# Questions at a Greasy Strand with Charged Edges

How does an antibody hold a surface that is oily in the middle and charged around the rim? The target is a DUF3006 family protein from Natronomonas; the sequence shown may be one domain of it. Its binding site is mostly β-strand, where water-shy side chains sit beside acids, amides and a few arginines. A binder has to cover the oily part without leaving the polar groups unsatisfied.

Structures and outcomes alike are computed: each verdict reflects how a structure prediction model scores the interface, and no experiment has confirmed any of them.

Target: MTLLSGSAVAADAGDTAVVDQVGEEYALIFVEEGGQQEGRLVETTELPEEGRHANAVLREVDGEWTYDEAETERRYEAAQSRFDELSEDL

Starting antibody, heavy and light variable domains: VH: QVQLQESGPGLVKPSQTLSLSCTVSGGSIPLSDFSLSWIRQYPGKGLEWIGYINPNGRPIYNPSLKSRITISQHTSENQFSLKLNSVTVADTAVYYCARQLLFYELSEDNNIWGQGTMVTVSS VL: QSVLTQPPSASGSPGQSVTISCTGTSSDIGEYGYISWYQHHPGKAPKLIISEVSSRLSGVPDRFSGSKSGNTASLTVSGLQAEDEAEYYCSSLARSGLLVFGGGTKLTVL

A model of the two together, with the target as the first chain:
């Protein structure tokens, strides 16, 4: 068991997923497992409201998807930095 | 407006590896929002989806081709790549890269395809 | 071999209507209703014209319409014009999150 920042008790980490696209009834997410990604359609209502957008990072906790805001922001900032470097060359 | 352009050899011999690149230009769209498919069209036949990659993960491949495909993102080079191993005449096709809209969207700005590149596999 | 089945050709005279079918399995097409249609003129990139079964993309004339019944999607082109002569492809987002395509239909305007 690993304690996280803020002294939270670490739960067994479930899968991580990234939201690709969100429709009215279904969303496409990519579940990350062992260095692989697997596409999965899920009902939009199965997603936390905060994570119903492209590039939202989700964590599976007790059979439910939860929004990981910190990782979402971290990945966004990393991708934006790579894109900004590309745009400067233009 | 974002544009895509495929490039690669026009002719490849059987058993060799086909390598294609897809260059992104004119873009103000963050690559973190840029998911990309490779699609091919056989001569006189329909389209076949090869695989899909988003910026945050590893690619998803068409199961019929999975053992021969590698799709990669090269962000520093503003490119995506496709490698297809052990080609045969059956791999002769026009190859497209495309950002694909899967769900309802009224704007053409999110439906971006390259113009395609012809690859012939012949001995 | 394409996952979705389309007739290889279709034709009509100017002003008439033509319907192109697209059929697959329940897991490939029937369950989720995420059907798209592409128009492909030779020498140009394919263009998405219909998404989510029946929703036209911006700039697509309303004479293009889509529908689905069971495991069959249909594209209807009414009021045919010479410029509608093209190849038309259906695609679907399968249950596995994989994209599947039809073999294409060559539409001829007589």

Residues are numbered sequentially along each chain, not by an antibody scheme. On the target, Val22, Ala27, Leu28, Phe30 and Leu41 form the oily part, with Asp20, Glu25, Glu32 and Glu43 among the acids nearby. In the starting model, heavy-chain Phe103 covers much of the oily part, while heavy-chain Tyr52 hydrogen-bonds to target Asp20.

## 1. Heavy-chain N56S and F103L

In CDR-H2, heavy-chain Asn56 hydrogen-bonds to target Asn55. In CDR-H3, heavy-chain Phe103 lies against target Gln21, Val22, Gly23, Tyr26, Ala27, Leu28 and Leu41. Where does the N56S, F103L variant land relative to the working design, here the starting antibody?

Prediction: Above it. Ser56 only grazes Asn55, and Leu103 keeps Gln21, Val22, Gly23 and Ala27 but gives up the rest. The contacts shrink, so they don't explain the gain. Both replacements are carried forward.

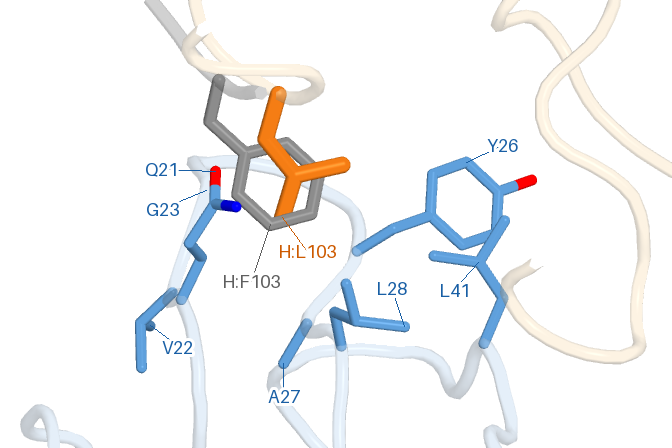
Heavy-chain F103L, old side chain gray and new one orange, near target residues in blue, including Val22, Ala27 and Leu41. The close-ups each come from a single predicted structure, whose polar contacts are dashed; the text goes by what most predictions agree on, which may be fewer bonds.

## 2. Heavy-chain L103F and Y104F

This step puts Phe back at 103, where Leu now touches target Gln21, Val22, Gly23 and Ala27. Next to it in CDR-H3, the side chain of heavy-chain Tyr104 hydrogen-bonds to the backbone of target Val22. Is predicted binding preserved, improved or reduced following L103F and Y104F?

Prediction: Reduced. Phe103 reaches Ala27, Leu28 and Leu41, while Phe104 rests on Gln21, Val22 and Gly23. A likely reason is that Phe104 has no hydroxyl and so loses the bond to Val22. The working design keeps Leu103 and Tyr104.

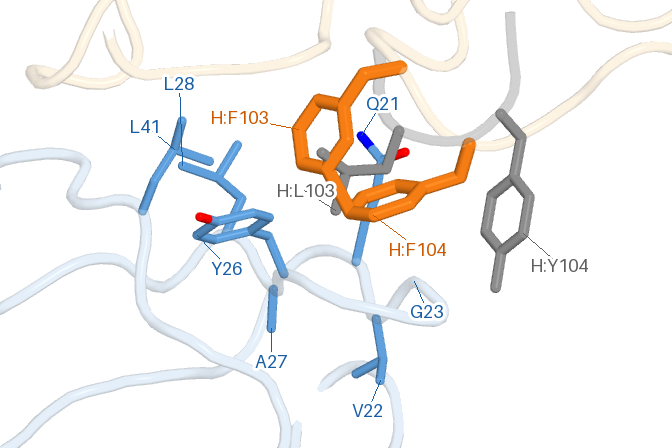
Heavy-chain L103F and Y104F beside target Gln21, Val22, Ala27 and Leu41.

## 3. Heavy-chain N54H and L102D

Heavy-chain Asn54, in CDR-H2, hydrogen-bonds to target Asp20 and sits against it. Heavy-chain Leu102, in CDR-H3, makes only light contact with target Gln21. Would N54H with L102D tighten or loosen the predicted grip on the target?

Prediction: Loosen it, by a wide margin. His54 still hydrogen-bonds to the backbone of Asp20 and adds a bond to Asn55, and Asp102 stays just within reach of Gln21. The trouble may be the negative charge that Asp102 brings to a site already holding an acid, Asp20. Neither replacement is kept.

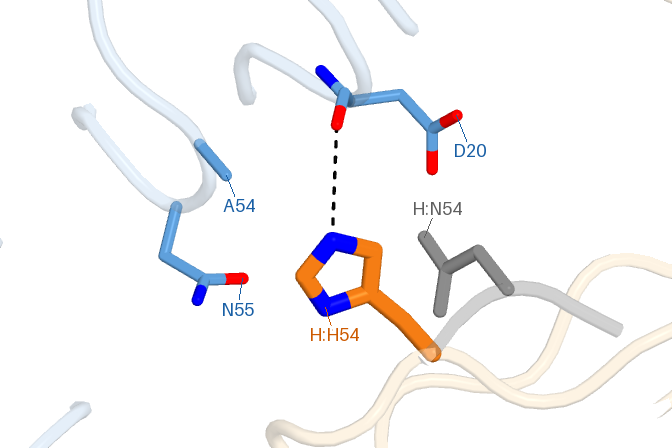
Heavy-chain N54H with target Asp20, Ala54 and Asn55.

## 4. Heavy-chain L103Q and light-chain L93I

Heavy-chain Leu103 still covers target Gln21, Val22, Gly23 and Ala27. Light-chain Leu93, in CDR-L3, rests on target Leu41. Does L103Q with L93I leave the predicted affinity of the binder intact?

Prediction: No, affinity drops sharply. The binder settles differently: Gln103 keeps only Gly23, Ile93 just grazes Leu41, and heavy-chain Leu102 moves onto Gln21, Ala27 and Leu41. Polar Gln probably suits this oily patch less well than Leu. The working design is unchanged.

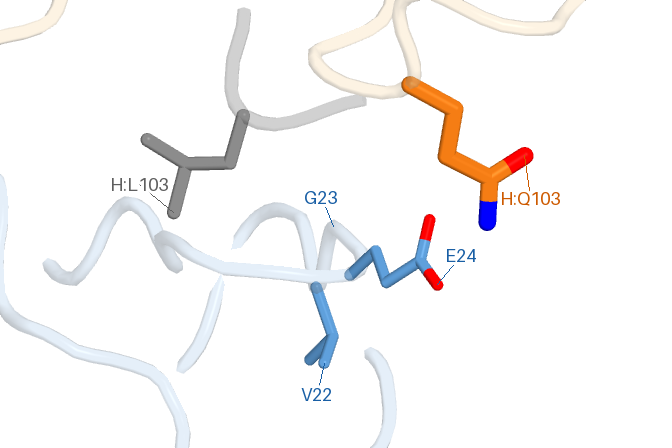
Heavy-chain L103Q near target Val22, Gly23 and Glu24, with the old binder laid onto the new pose.

## 5. Heavy-chain I60D, L102N and L103Y with light-chain G97W

Heavy-chain Ile60, in CDR-H2, rests on target Phe30. Leu102 brushes Gln21, and Leu103 holds its oily patch. Light-chain Gly97, in CDR-L3, lies close to target Leu28, Gly39, Arg40 and Leu41. Say whether this set of four hurts or helps the binder's predicted binding.

Prediction: Hurts, badly. None of the four new side chains is placed reliably, so no new contact can be read from the model. One plausible cause is Asp60, which would bring a charge to the spot where Ile met oily Phe30. The set is dropped.

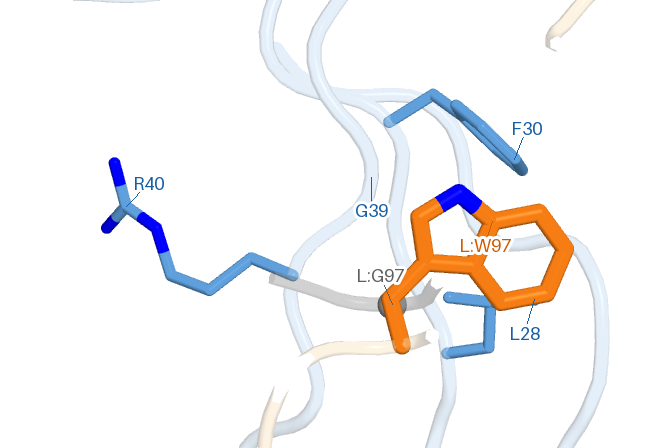
Light-chain G97W near target Leu28, Phe30, Gly39 and Arg40.

## 6. Heavy-chain L103F with light-chain R95Y, S96A and G97K

Phe is tried again in place of heavy-chain Leu103, now with three CDR-L3 replacements. Light-chain Arg95 pairs backbone to backbone with target Leu41, Ser96 skims Gly39 and Arg40, and Gly97 lies near Leu28, Gly39, Arg40 and Leu41. Is this variant going to bind the target worse?

Prediction: Yes, worse. Phe103 gains Tyr26, Leu28 and Leu41, and Tyr95 rests on Leu41, but the backbone pairing is gone and Ala96 and Lys97 hold nothing steadily. Light-chain Tyr32 also leaves Leu41 as the binder shifts. The lost pairing may outweigh the wider aromatic contact. All four positions revert.

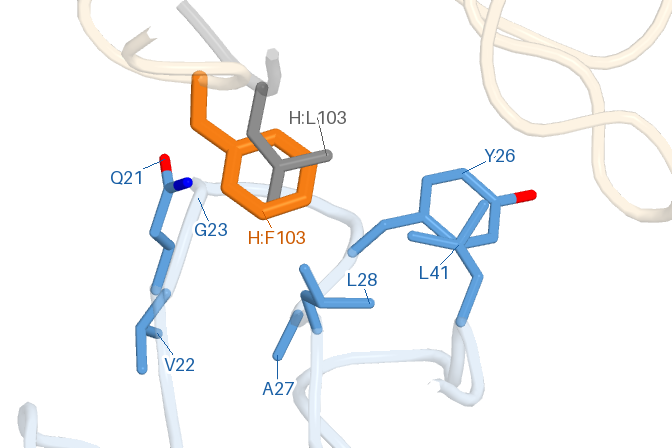
Heavy-chain L103F with target Gln21, Tyr26, Leu28 and Leu41.

## 7. Heavy-chain L101V and L102S with light-chain L93I and G97A

Heavy-chain Leu101 and Leu102 both just meet target Gln21. Light-chain Leu93 rests on Leu41, and Gly97 lies near Leu28, Gly39, Arg40 and Leu41. Where does this variant land relative to the working design?

Prediction: Below it. Val101 and Ser102 still graze Gln21, Ile93 stays on Leu41, and Ala97 settles on Gly39. Heavy-chain Tyr104 gains a hydrogen bond to the backbone of Tyr26, while Leu103 loses Ala27. These modest changes don't clearly explain the drop. Nothing is carried forward.

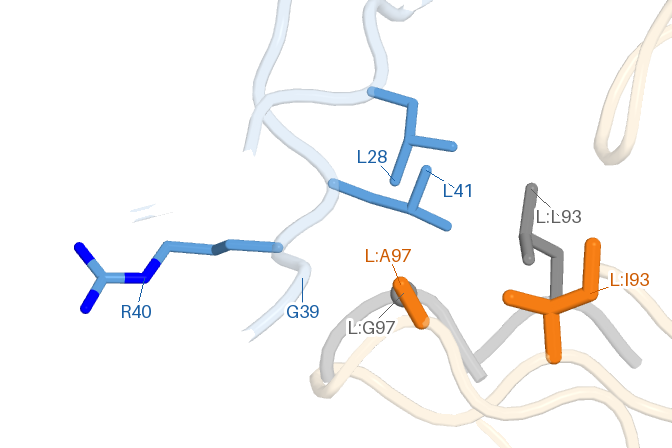
Light-chain G97A and L93I beside target Leu28, Gly39, Arg40 and Leu41.

## 8. Heavy-chain P30I and P59T with light-chain G33P and S96N

Heavy-chain Pro30, in CDR-H1, and Pro59, in CDR-H2, have no lasting contact with the target. Light-chain Gly33, in CDR-L1, brushes target Tyr26, and Ser96 skims Gly39 and Arg40. Is predicted binding preserved, improved or reduced following these four replacements?

Prediction: Improved. Ile30 lands on Phe83 and Leu86, Thr59 comes near Phe30 and Gln37, Pro33 rests on Tyr26, and Asn96 touches much what Ser did. New oily contact at Ile30 is a likely contributor, though the four aren't tested apart. All four join the working design.

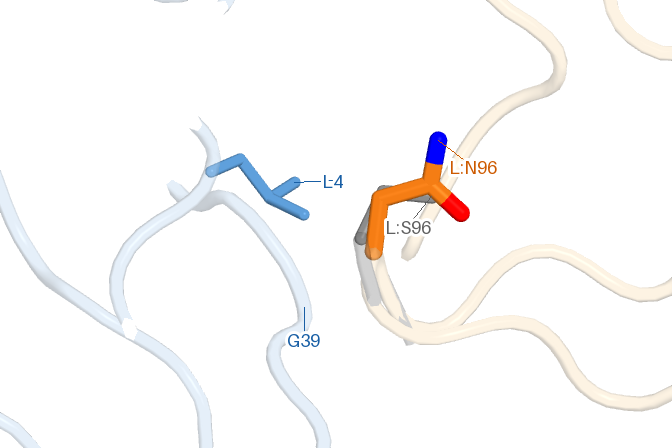
Light-chain S96N near target Leu4 and Gly39.

## 9. Heavy-chain Y52L and light-chain Y32N

Heavy-chain Tyr52, in CDR-H2, hydrogen-bonds to target Asp20 and Gln21 and lies against Asp20 and Phe30. Light-chain Tyr32, in CDR-L1, rests on Tyr26 and Leu41. Would Y52L with Y32N tighten or loosen the predicted grip?

Prediction: Loosen it, by a wide margin. Leu52 only skims Phe30, and Asn32 holds nothing steadily. Leu's side chain cannot hydrogen-bond, which probably leaves Asp20 and Gln21 poorly served. Both tyrosines stay.

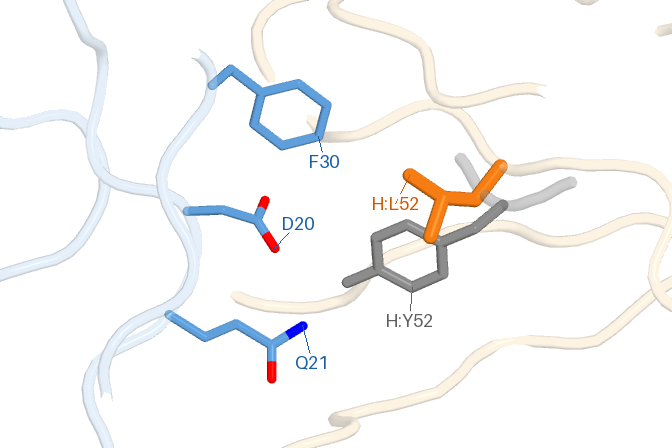
Heavy-chain Y52L near target Asp20, Gln21 and Phe30.

## 10. Heavy-chain L31S, L101G and S107D with light-chain V53D

Heavy-chain Leu31, in CDR-H1, rests on target Phe83, and Leu101 grazes Gln21. Heavy-chain Ser107, in CDR-H3, and light-chain Val53, in CDR-L2, have no lasting contact. Does this set leave the predicted affinity of the binder intact?

Prediction: No, affinity actually increases. Ser31 lets go of Phe83, Gly101 still grazes Gln21, and both new aspartates stay clear of the target. Elsewhere, heavy-chain Leu103 and light-chain Pro33 now reach Leu41. Why these four would bring that about isn't evident from the contacts. All are carried forward.

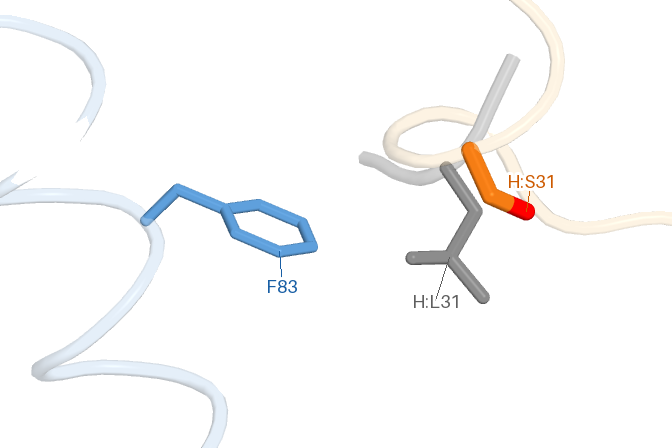
Heavy-chain L31S near target Phe83.

## 11. Heavy-chain N54Q, L102N and L103T with light-chain Y34L

Heavy-chain Asn54 hydrogen-bonds to Asp20 and touches Phe30, while Leu102 skims Gln21 and Leu28. Leu103 covers Gln21, Tyr26, Ala27, Leu28 and Leu41. Light-chain Tyr34, in CDR-L1, hydrogen-bonds to Glu25 and rests on Tyr26. Say whether this set hurts or helps the predicted binding.

Prediction: Hurts. Gln54 keeps Asp20 but loses Phe30, Asn102 pairs with the backbone of Val22, Thr103 merely grazes Val22, and Leu34 keeps only Tyr26. The smaller, more polar Thr103 likely gives up too much oily contact. The working design stands.

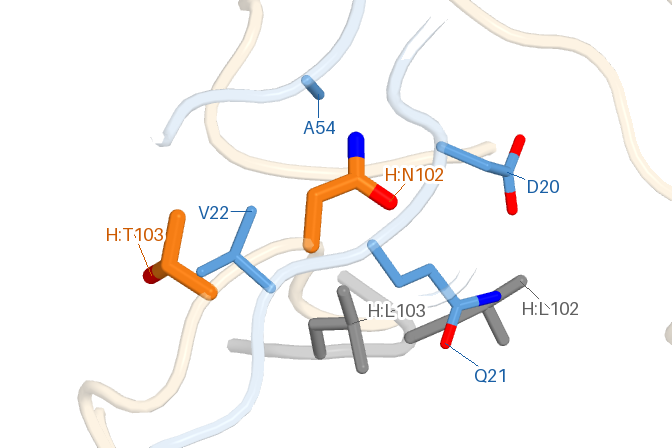
Heavy-chain L103T and L102N near target Asp20, Gln21, Val22 and Ala54, with the old binder laid onto the new pose.

## 12. Heavy-chain P55Q and T59I with light-chain P33G and R95N

Heavy-chain Pro55, in CDR-H2, touches nothing steadily, and the backbone of Thr59 hydrogen-bonds to Gln37. Light-chain Pro33 rests on Tyr26 and Leu41. Arg95 now forms a salt bridge with Glu43 besides its backbone pairing with Leu41. Is this variant going to bind the target worse?

Prediction: Yes, worse. Gln55 skims Ala54 and Asn55, Ile59 keeps its backbone bond, Gly33 loses its contacts, and Asn95 keeps only the backbone pairing. Neutral Asn cannot replace Arg's charge opposite Glu43, a probable part of the loss. None of the four is kept.

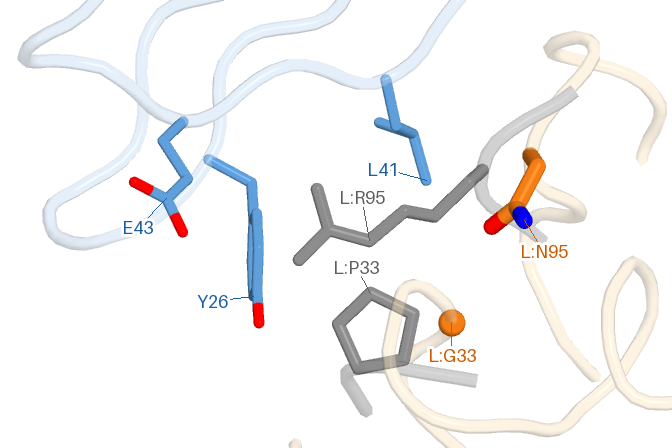
Light-chain R95N and P33G near target Tyr26, Leu41 and Glu43.

## 13. Heavy-chain Y52V and light-chain R95P

Heavy-chain Tyr52 hydrogen-bonds to Asp20 and Gln21. Light-chain Arg95 has its salt bridge to Glu43 and its backbone pairing with Leu41. Where does the Y52V, R95P variant land relative to the working design?

Prediction: Below it. Val52 has no lasting contact, and Pro95 keeps the backbone pairing but not the salt bridge. Heavy-chain Ser56 picks up a bond to Asp20, apparently not enough to make up for the polar and charged contacts lost. Tyr52 and Arg95 remain.

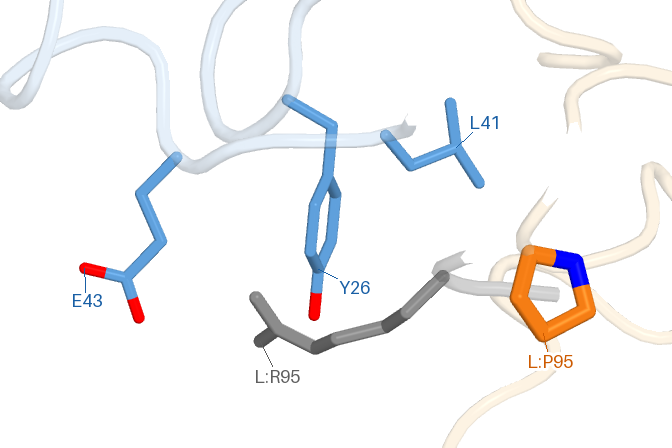
Light-chain R95P near target Tyr26, Leu41 and Glu43.

## 14. Heavy-chain Y52L, S56G and G101A with light-chain N96Y

Heavy-chain Tyr52 holds Asp20 and Gln21 as before, Ser56 grazes Asn55, and Gly101 grazes Gln21. Light-chain Asn96 skims Gly39 and Arg40. Is predicted binding preserved, improved or reduced following this set?

Prediction: Reduced, and heavily. Leu52 and Gly56 hold nothing steadily, and Ala101 still grazes Gln21. Tyr96 spreads loosely over Met1, Glu38, Gly39 and Arg40. Losing Tyr52's hydrogen bonds is again the likeliest factor. The working design is unchanged.

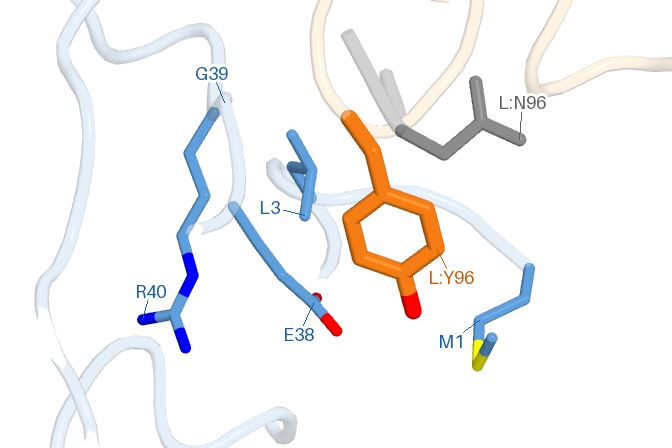
Light-chain N96Y near target Met1, Glu38, Gly39 and Arg40, with the old binder laid onto the new pose.

## 15. Heavy-chain G101S with light-chain L93W, R95W and G97M

Heavy-chain Gly101 grazes Gln21. In CDR-L3, Leu93 rests on Leu28 and Leu41, Arg95 bridges to Glu43 and pairs with the backbone of Leu41, and Gly97 lies near Leu28, Gly39, Arg40 and Leu41. Would this set tighten or loosen the predicted grip?

Prediction: Loosen it, by a wide margin. Ser101 hydrogen-bonds to Gln21, Trp95 covers Tyr26 and Leu41, and Met97 reaches Leu28, Phe30, Gly39 and Arg40, yet Trp93 loses its hold. Bulk in CDR-L3 adds contact here but gives up the charge pairing with Glu43, a possible cause. All four are set aside.

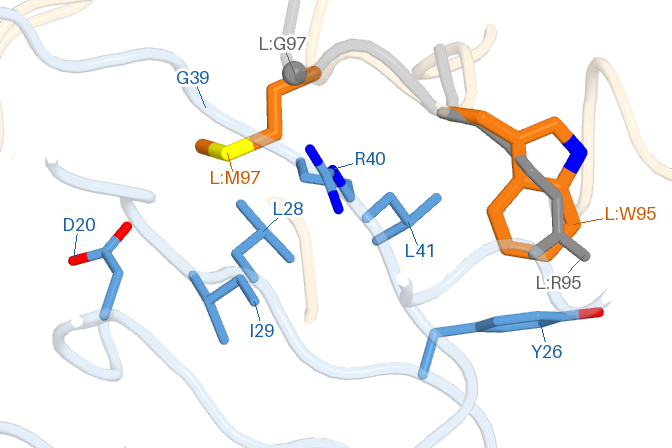
Light-chain R95W and G97M near target Tyr26, Leu28, Gly39 and Leu41.

## The design that stands

The best design overall is the one reached at step 10. It is predicted to be far better than the starting antibody, and its modelled interface is held with moderate confidence.

Final antibody, heavy and light variable domains: VH: QVQLQESGPGLVKPSQTLSLSCTVSGGSIISSDFSLSWIRQYPGKGLEWIGYINPSGRTIYNPSLKSRITISQHTSENQFSLKLNSVTVADTAVYYCARQGLLYELDEDNNIWGQGTMVTVSS VL: QSVLTQPPSASGSPGQSVTISCTGTSSDIGEYPYISWYQHHPGKAPKLIISEDSSRLSGVPDRFSGSKSGNTASLTVSGLQAEDEAEYYCSSLARNGLLVFGGGTKLTVL

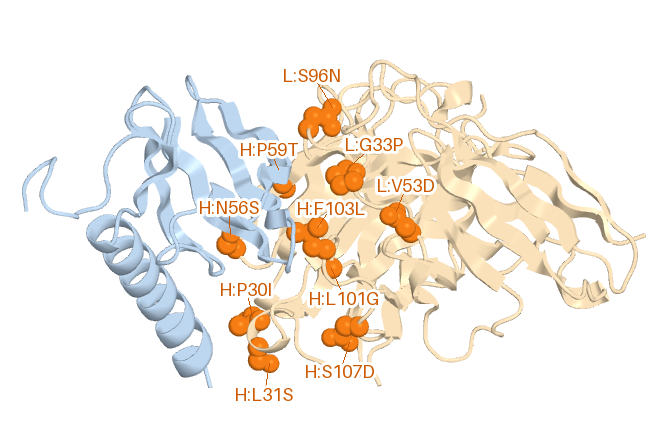
The whole final complex, target pale blue and binder pale orange, with side chains that differ from the start as orange spheres.

## What does this target want from a binder?

For the oily strand, the predictions favor Leu at heavy-chain 103. Phe, Tyr, Gln and Thr all fall short there, though always alongside other replacements. Phe often touches more of the target and still ranks lower, so contact alone is a poor guide.

For Asp20 and Gln21, they favor a hydrogen-bonding Tyr at heavy-chain 52: every set that swaps it for Leu or Val loses ground. Asn at heavy-chain 54 also serves Asp20, and sets carrying His or Gln there do worse. Tyr104 seems worth keeping for its bond to the backbone of Val22.

For Glu43, a positive side chain at light-chain 95 looks best. Asn, Pro and Trp keep the backbone pairing with Leu41 but lose the salt bridge, and their sets all rank lower. Nearby, Leu at 93 and small Gly at 97 outlast every alternative tried, again only in combinations.

At the edges, Ile at heavy-chain 30 and Pro at light-chain 33 arrive in a set that gains, and oily Ile60 sits well against Phe30. What the predictions advise against is polar side chains on the oily strand, acid close to Asp20, and bulk in CDR-L3 bought at the cost of Arg95.